# Fitting a helical minibinder to Cmr5

How does a binder cover a greasy patch when the rim of that patch is charged? This site on Cmr5, a CRISPR type III-B/RAMP module-associated protein from Lentisphaerota, posed that problem. Its helices presented hydrophobic side chains among small glycines and alanines, with glutamates on one side and lysines on another.

The target sequence was: MNLEQIRAHNALTATQNPDRRLRGEYVKKIPAMIIQNGLLGAIAFALGKKDNDYKNIFSAVLTHLSSDQIRLNLETQPEALEVFLEALAGESSAVLRAITTETLAYLNYLRRFVAKEE

The 66-residue starting binder was: SKEEEERRLRIRGIIFVLLIRQIARAIRNGEDSSEFREALEELLSKFNPEELKKLFKFAREYAREN

The predicted pose of the binder on its target:
Amino acid sequence: MNLEQIRAHNALTATQNPDRRLRGEYVKKIPAMIIQNGLLGAIAFALGKKDNDYKNIFSAVLTHLSSDQIRLNLETQPEALEVFLEALAGESSAVLRAITTETLAYLNYLRRFVAKEE
Amino acid sequence: SKEEEERRLRIRGIIFVLLIRQIARAIRNGEDSSEFREALEELLSKFNPEELKKLFKFAREYAREN
Repeated sequence: MNLEQIRAHNALTATQNPDRRLRGEYVKKIPAMIIQNGLLGAIAFALGKKDNDYKNIFSAVLTHLSSDQIRLNLETQPEALEVFLEALAGESSAVLRAITTETLAYLNYLRRFVAKEE
Repeated sequence: SKEEEERRLRIRGIIFVLLIRQIARAIRNGEDSSEFREALEELLSKFNPEELKKLFKFAREYAREN
């Protein structure tokens, strides 16, 4: 599978997870938040929220980044977002930029598939 | 464990700094900061005074280095 196919597959699978509801109105907001405040800032915002709507989306991102074909060595559970944030805070600018670029590319597919399911 | 608790508080210190920076950026740009302020208030509401003291210590350390 090429990278575009991996992104699409993982995004489709994420929309089909009965334990982690994704809502299109929130998925739409995350790319601008990442561009404006950075990936770390966007995750920090999600972790500060009372409800799980943004956390669920970043958990789907973490699952994608952790998949064998992408190979980030991170957990996929909600509490893993805190570990993910900590790991990202320790990365070089180049690595953080690469992860951010991949996250935005994945979110393009996720946004489309979540809209389709609604 | 005590080590896990301190790691958790250190992570919360990072989140605190990042939320403060988002609030400051929104104010500087004339944008609405209310959702970031609400997230910050929710973050801090979960800790007693001793935990907050450690959280702010870690926040200062992170801000100094980043």

The structures and binding effects all came from calculation, not experiment. Each candidate was built from the best design so far, the parent, and compared with it.

## Q22->R

With Q22->R, predicted affinity fell. In the binder's first helix, Q22 had rested against the target's N37 and G41 and hydrogen-bonded to the G41 backbone. The arginine candidate could not be placed reliably, so its contacts were unknown. A bulky positive group may have been hard to accommodate on this uncharged patch.

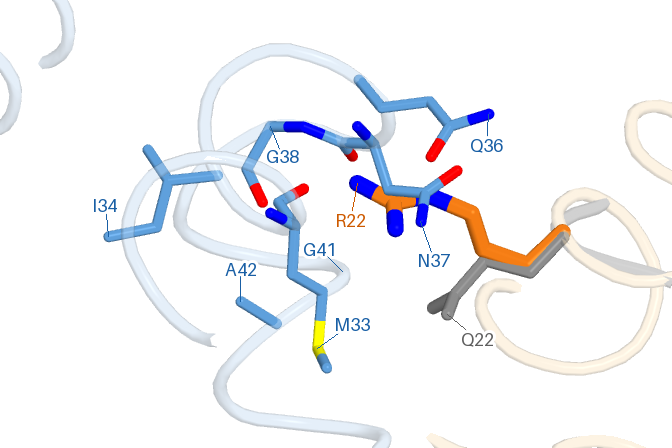
Q22->R is overlaid on the parent's pose near target M33, N37 and G41, with the old side chain gray, the new one orange and target residues blue. In every panel, a dashed line is a polar contact in that particular model; the description keeps to bonds found in a majority of the models.

## I15->L

The I15->L candidate was predicted to bind more weakly. I15, also in the first helix, had nestled against the target's hydrophobic A44, L47 and L85. With leucine, the binding arrangement was uncertain. These side chains are isomers that branch at different carbons, which suggested that shape mattered here as well as hydrophobicity.

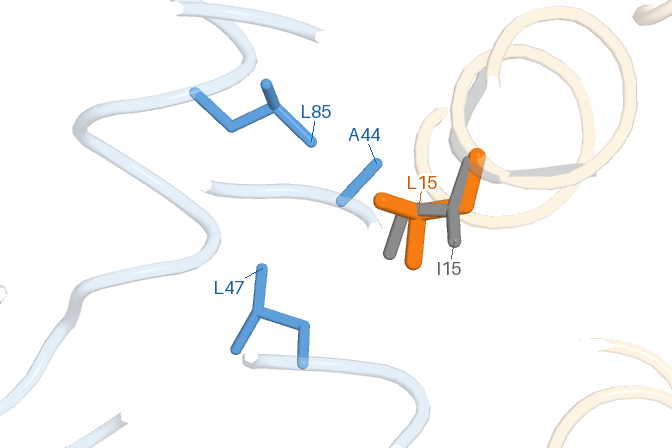
I15->L is shown beside target A44, L47 and L85.

## I11->Y

I11->Y came out behind in the prediction. One turn before I15, the isoleucine had lain against the target's E82 and E86, whose side chains have nonpolar stems beneath their charged tips. Tyrosine yielded no dependable model of the complex. Perhaps its rigid ring fitted those stems less comfortably.

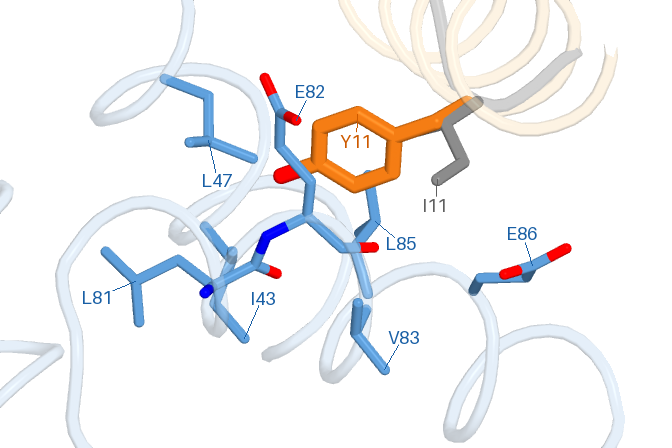
I11->Y is overlaid on the parent's pose near target E82, L85 and E86.

## I11->Y and A39->N

Combining I11->Y with A39->N was predicted to destabilize the complex. While I11 had met the target's glutamates, A39 in the second helix had sat against target G48. The new contacts were unresolved. Glycine lets a helix approach closely, so asparagine may have been crowded, but the tyrosine had already fared poorly alone.

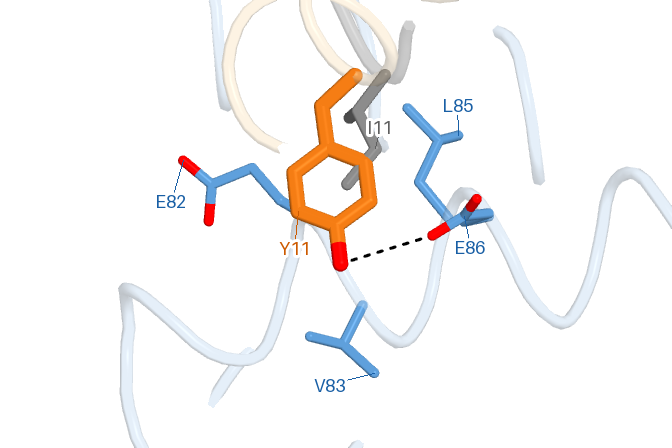
I11->Y is shown with target E82, V83, L85 and E86.

## R10->D and Q22->K

Predicted affinity dropped with R10->D and Q22->K, and the candidate's position on the target was uncertain. Binder R10 had only grazed target E86, but aspartate would put a negative charge near that acid. Lysine, like arginine earlier, would bring a positive charge to where Q22 had met target N37 and G41. Either could have been responsible.

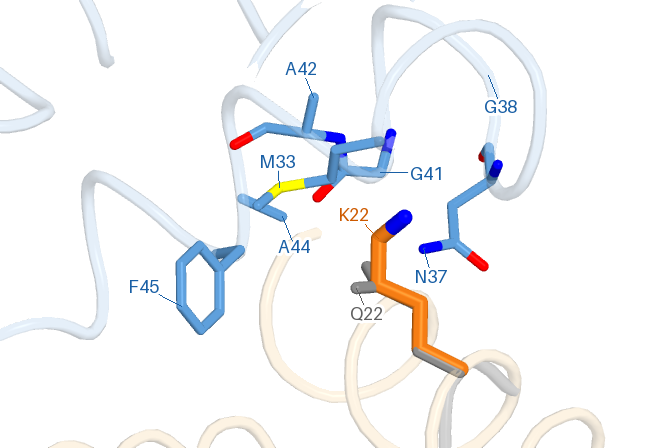
Q22->K is overlaid on the parent's pose near target M33, N37 and G41.

## I15->F and A39->D

Together, I15->F and A39->D were predicted to weaken binding. No trustworthy arrangement emerged. Phenylalanine enlarged the side chain that had fitted against target A44, L47 and L85, while aspartate replaced the methyl group beside target G48 with a larger, charged group. Crowding was plausible at both places.

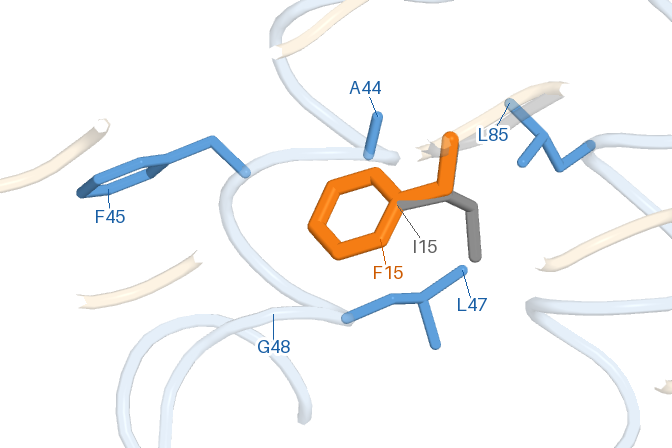
I15->F is overlaid on the parent's pose near target A44, L47 and L85.

## R10->N

R10->N lowered predicted affinity. The arginine in the first helix had made only a glancing contact with target E86, and the asparagine candidate could not be positioned with confidence. So faint a contact explained little, although losing a positive charge near the target's acidic edge may have mattered.

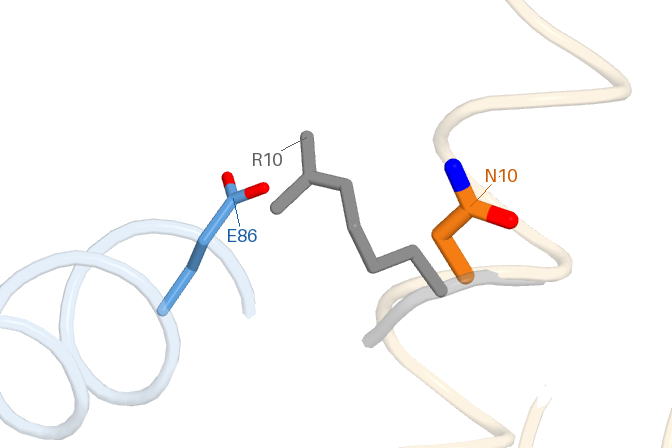
R10->N is shown with target E86.

## K46->R

The K46->R candidate was predicted to bind more tightly. Lysine, in the second helix, had made no persistent contact with the target. Arginine hydrogen-bonded to the backbone of target L47, G48 and K49, where a helix gave way to a loop.

Carbonyl oxygens at the end of a helix often lack partners, and arginine's broad guanidinium group can donate to several at once. That probably outweighed any repulsion from the target's nearby K55. This candidate became the parent.

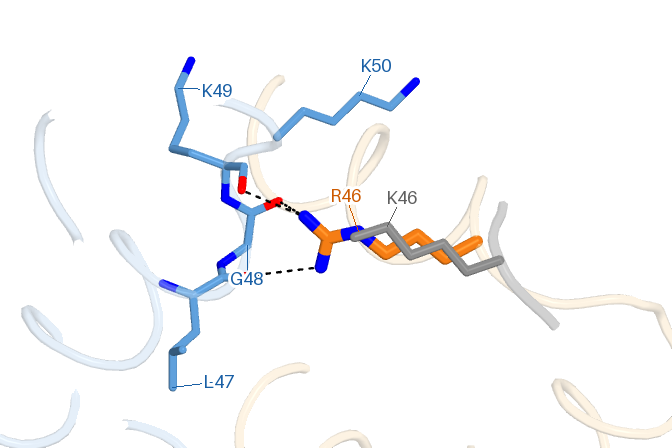
K46->R is shown with target L47, G48, K49 and K50.

## E42->D and L43->I

With E42->D and L43->I, predicted affinity fell sharply. In the parent's second helix, E42 had formed a salt bridge with target K49, leaned against K50 and hydrogen-bonded to the K50 backbone. L43 had just brushed target G48.

The candidate's contacts could not be established. Aspartate kept the charge but shortened the reach, and isoleucine added a branch close to the backbone. Either might have disturbed the fit along the loop.

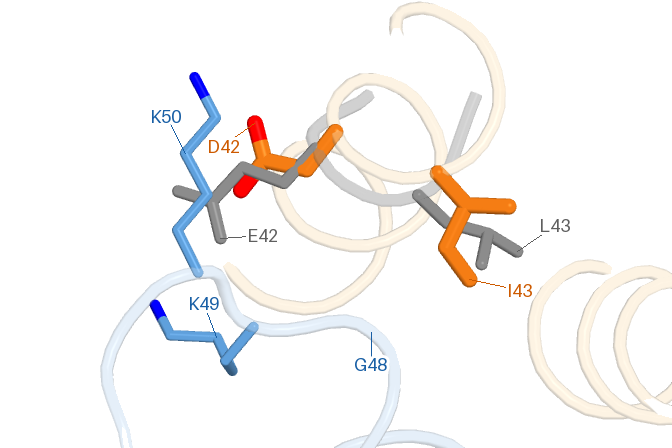
E42->D and L43->I are shown with target G48, K49 and K50.

## R8->V and I15->S

The pair R8->V and I15->S finished behind the parent in the prediction, without a well-defined placement. Binder R8 had held no lasting contact, whereas I15 had covered target A44, L47 and L85. A small, polar serine would probably leave that patch poorly filled, though an effect of the valine could not be excluded.

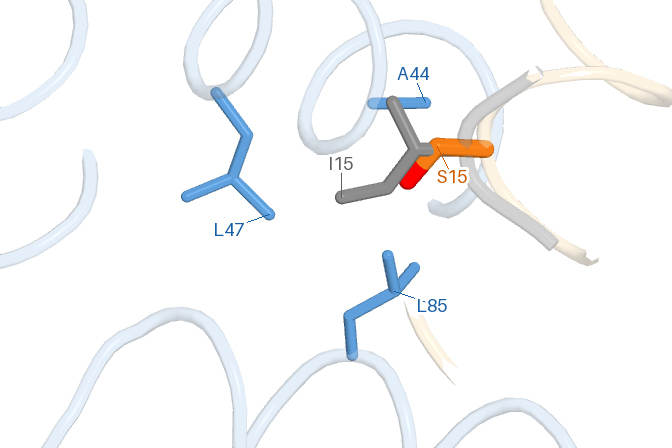
I15->S is shown beside target A44, L47 and L85.

## I11->K

I11->K was predicted to destabilize the complex. Lysine lay against target E82 and E86, as isoleucine had, but formed no salt bridge with them. Meanwhile, the bridge from binder R7 to E86 disappeared. Nearby acids evidently did not guarantee a useful home for a positive charge. Taken with the tyrosine result, this suggested a preference for a compact hydrocarbon.

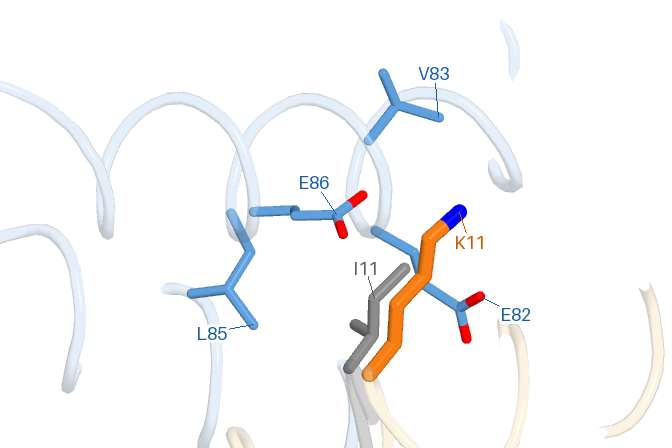
I11->K is shown with target E82, V83, L85 and E86.

## L19->F and E42->F

Introducing L19->F and E42->F brought a large fall in predicted affinity. L19, in the first helix, had touched target F45, and E42 had engaged target K49 and K50. The new arrangement was unresolved. Phenylalanine could supply neither the glutamate's salt bridge nor its side-chain hydrogen bond, and a ring at position 19 may also have been too bulky.

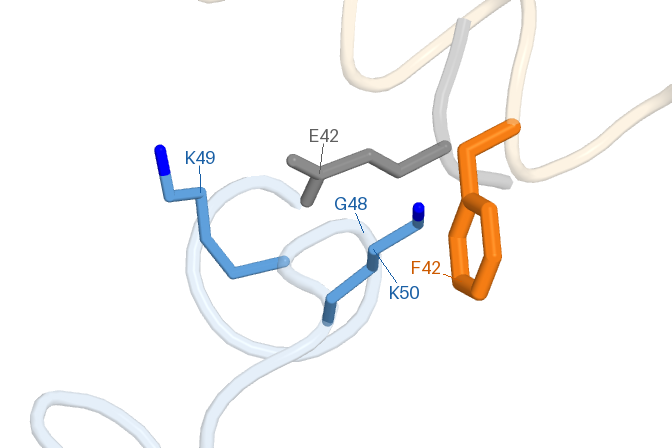
E42->F is shown with target G48, K49 and K50.

## R7->H

The R7->H candidate was predicted to bind more weakly. Early in the first helix, arginine had lain along target E86 and formed a salt bridge with it. Histidine scarcely reached that residue. Being shorter and mostly uncharged at neutral pH, it probably lacked both properties that had sustained the pairing.

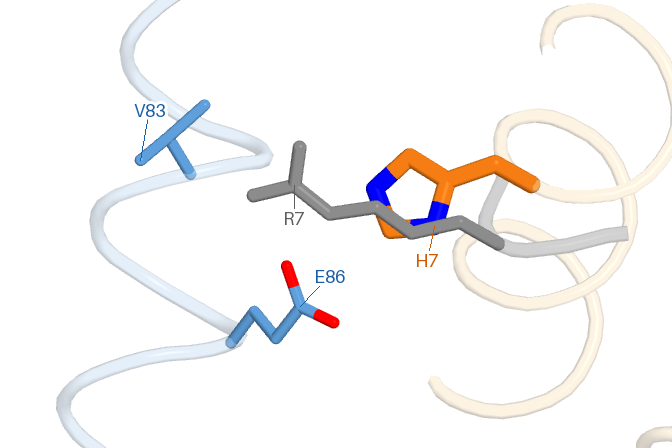
R7->H is shown with target V83 and E86.

## L19->K and A39->S

L19->K with A39->S came out far behind in the prediction. In the parent, L19 had met target F45, and A39 had tucked against F45, G48 and K49. The model gave no reliable placement for the candidate. Both substitutions added polarity around the same aromatic ring, plausibly at a cost in shedding water, but their effects could not be separated.

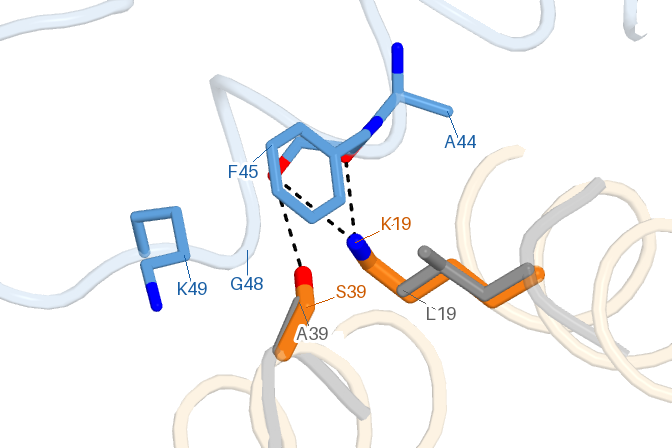
A39->S and L19->K are shown with target A44, F45, G48 and K49.

## E35->M and K57->A

With E35->M and K57->A, predicted affinity rose sharply. E35, in the second helix, had formed a salt bridge with target K29 while lying against F45. Methionine gave up the bridge and kept the contact with the ring. Position 57, in the third helix, had no stable target contact before or after.

Elsewhere, binder R7 reached target V83, R10 gained a salt bridge to target E86, and E31 hydrogen-bonded to target Q36. The bridge from binder R12 to target E82 was lost.

A flexible, nonpolar methionine may have suited F45 better than an acid did. Alanine might also have steadied the binder's helix, and neither substitution was tested alone. Both passed into the new parent.

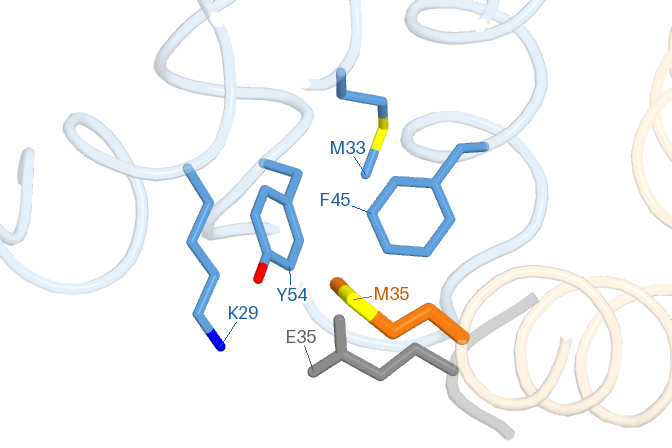
E35->M is shown with target K29, M33, F45 and Y54.

## R12->A and Q22->M

R12->A and Q22->M together were predicted to stabilize the complex. In the first helix, R12 no longer had a regular partner on the target, and alanine found none. Q22 had been touching target N37 and hydrogen-bonding to its side chain and backbone. Methionine exchanged those bonds for a wider nonpolar contact across target M33, N37 and G41.

Binder L19 shifted from target A44 to F45, while R7 lost contact with target V83 and L18 with target L85. The earlier arginine and lysine results were consistent with position 22 favoring a neutral, pliable chain, although R12->A may have contributed here. Both substitutions were carried forward.

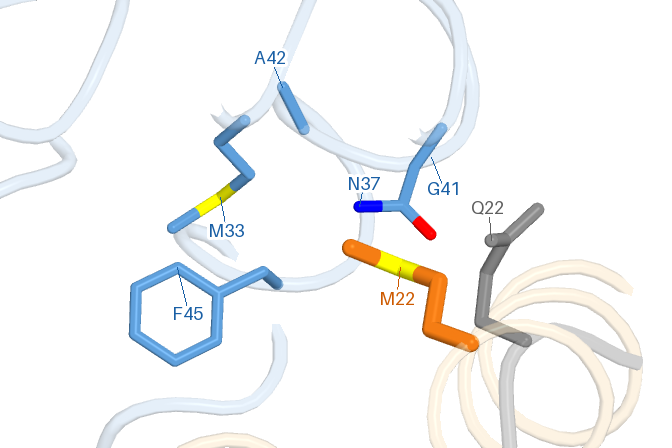
Q22->M is shown with target M33, N37, G41, A42 and F45.

## Y62->K

Y62->K left predicted affinity essentially unchanged. The tyrosine in the third helix had skimmed target L40, whereas lysine skimmed target A89, and binder I14 picked up a contact with target L85. Position 62 seemed peripheral enough to tolerate very different chemistry. The parent was retained.

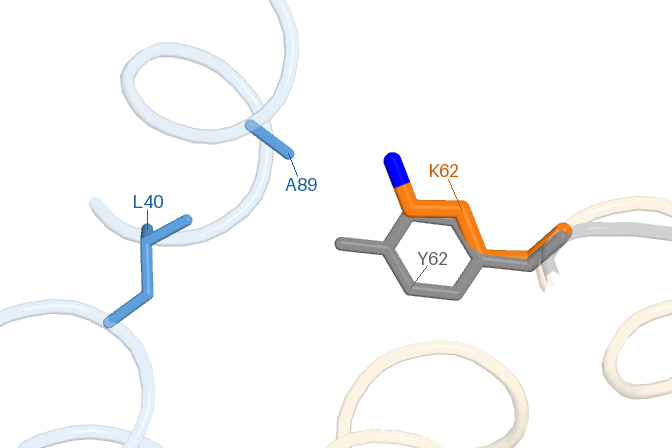
Y62->K is shown with target L40 and A89.

## I15->F and E42->D

The candidate carrying I15->F and E42->D was predicted to bind much more weakly. Phenylalanine still met target A44, L47 and L85. Aspartate kept the contact and backbone hydrogen bond with target K50, but lost glutamate's contact and salt bridge with K49.

Binder I14 gained a contact with target L85, and L18 with target G41, while the backbone hydrogen bond between binder L43 and target G48 vanished. The shorter acid may have fallen short of K49, and the larger ring may have shifted the helices. Neither could be blamed alone.

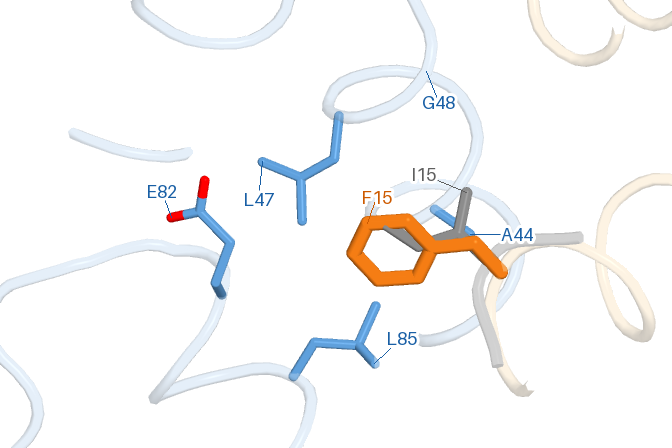
I15->F is shown with target A44, L47, G48, E82 and L85.

## The resulting design

The best design carried K46->R, E35->M, K57->A, R12->A and Q22->M. It came out far ahead of the start in the prediction, with a confidently modelled interface.

Its sequence was: SKEEEERRLRIAGIIFVLLIRMIARAIRNGEDSSMFREALEELLSRFNPEELKKLFAFAREYAREN

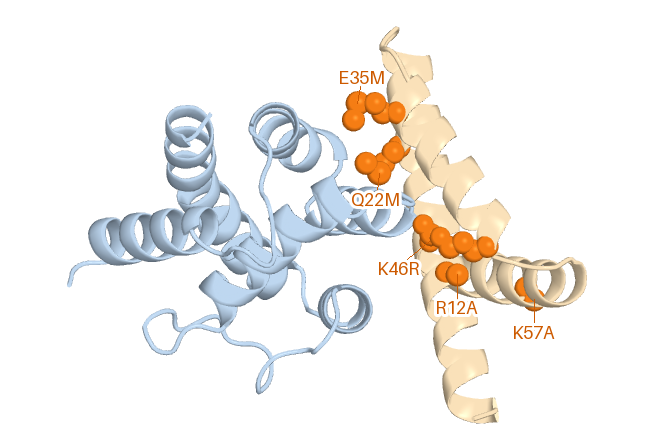
The whole final complex is shown with the target pale blue, the binder pale orange and the side chains that differ from the start as orange spheres.

## What Cmr5 asked of a binder

The predictions favored a closely fitted hydrophobic center. In the first helix, I11 lay against target E82 and E86, I15 against target A44, L47 and L85, and L18 against target L40 and A44. Binder L19, M35, F36 and A39 gathered around target F45, with the small alanine close to G48. M22 covered target M33, N37 and G41. Both methionines arrived with companion substitutions, so their individual value remained an inference.

At the rim, the predictions favored long polar side chains. Binder R7 paired with target E86, R25 hydrogen-bonded to target N37, and E38 and E42 paired with target K49. Arginine at binder position 46 reached the backbone of target L47 through K49, the only improvement traced to a single substitution.

The models argued against reshaping I11 or I15, putting positive charge at binder positions 11 or 22, and replacing R7 or R10 with shorter, neutral residues. Paired substitutions also cautioned against altering L19, making A39 larger or polar, and shortening or neutralizing E42. Overall, they favored snug nonpolar side chains in the middle, with charges at the edge that could reach a partner.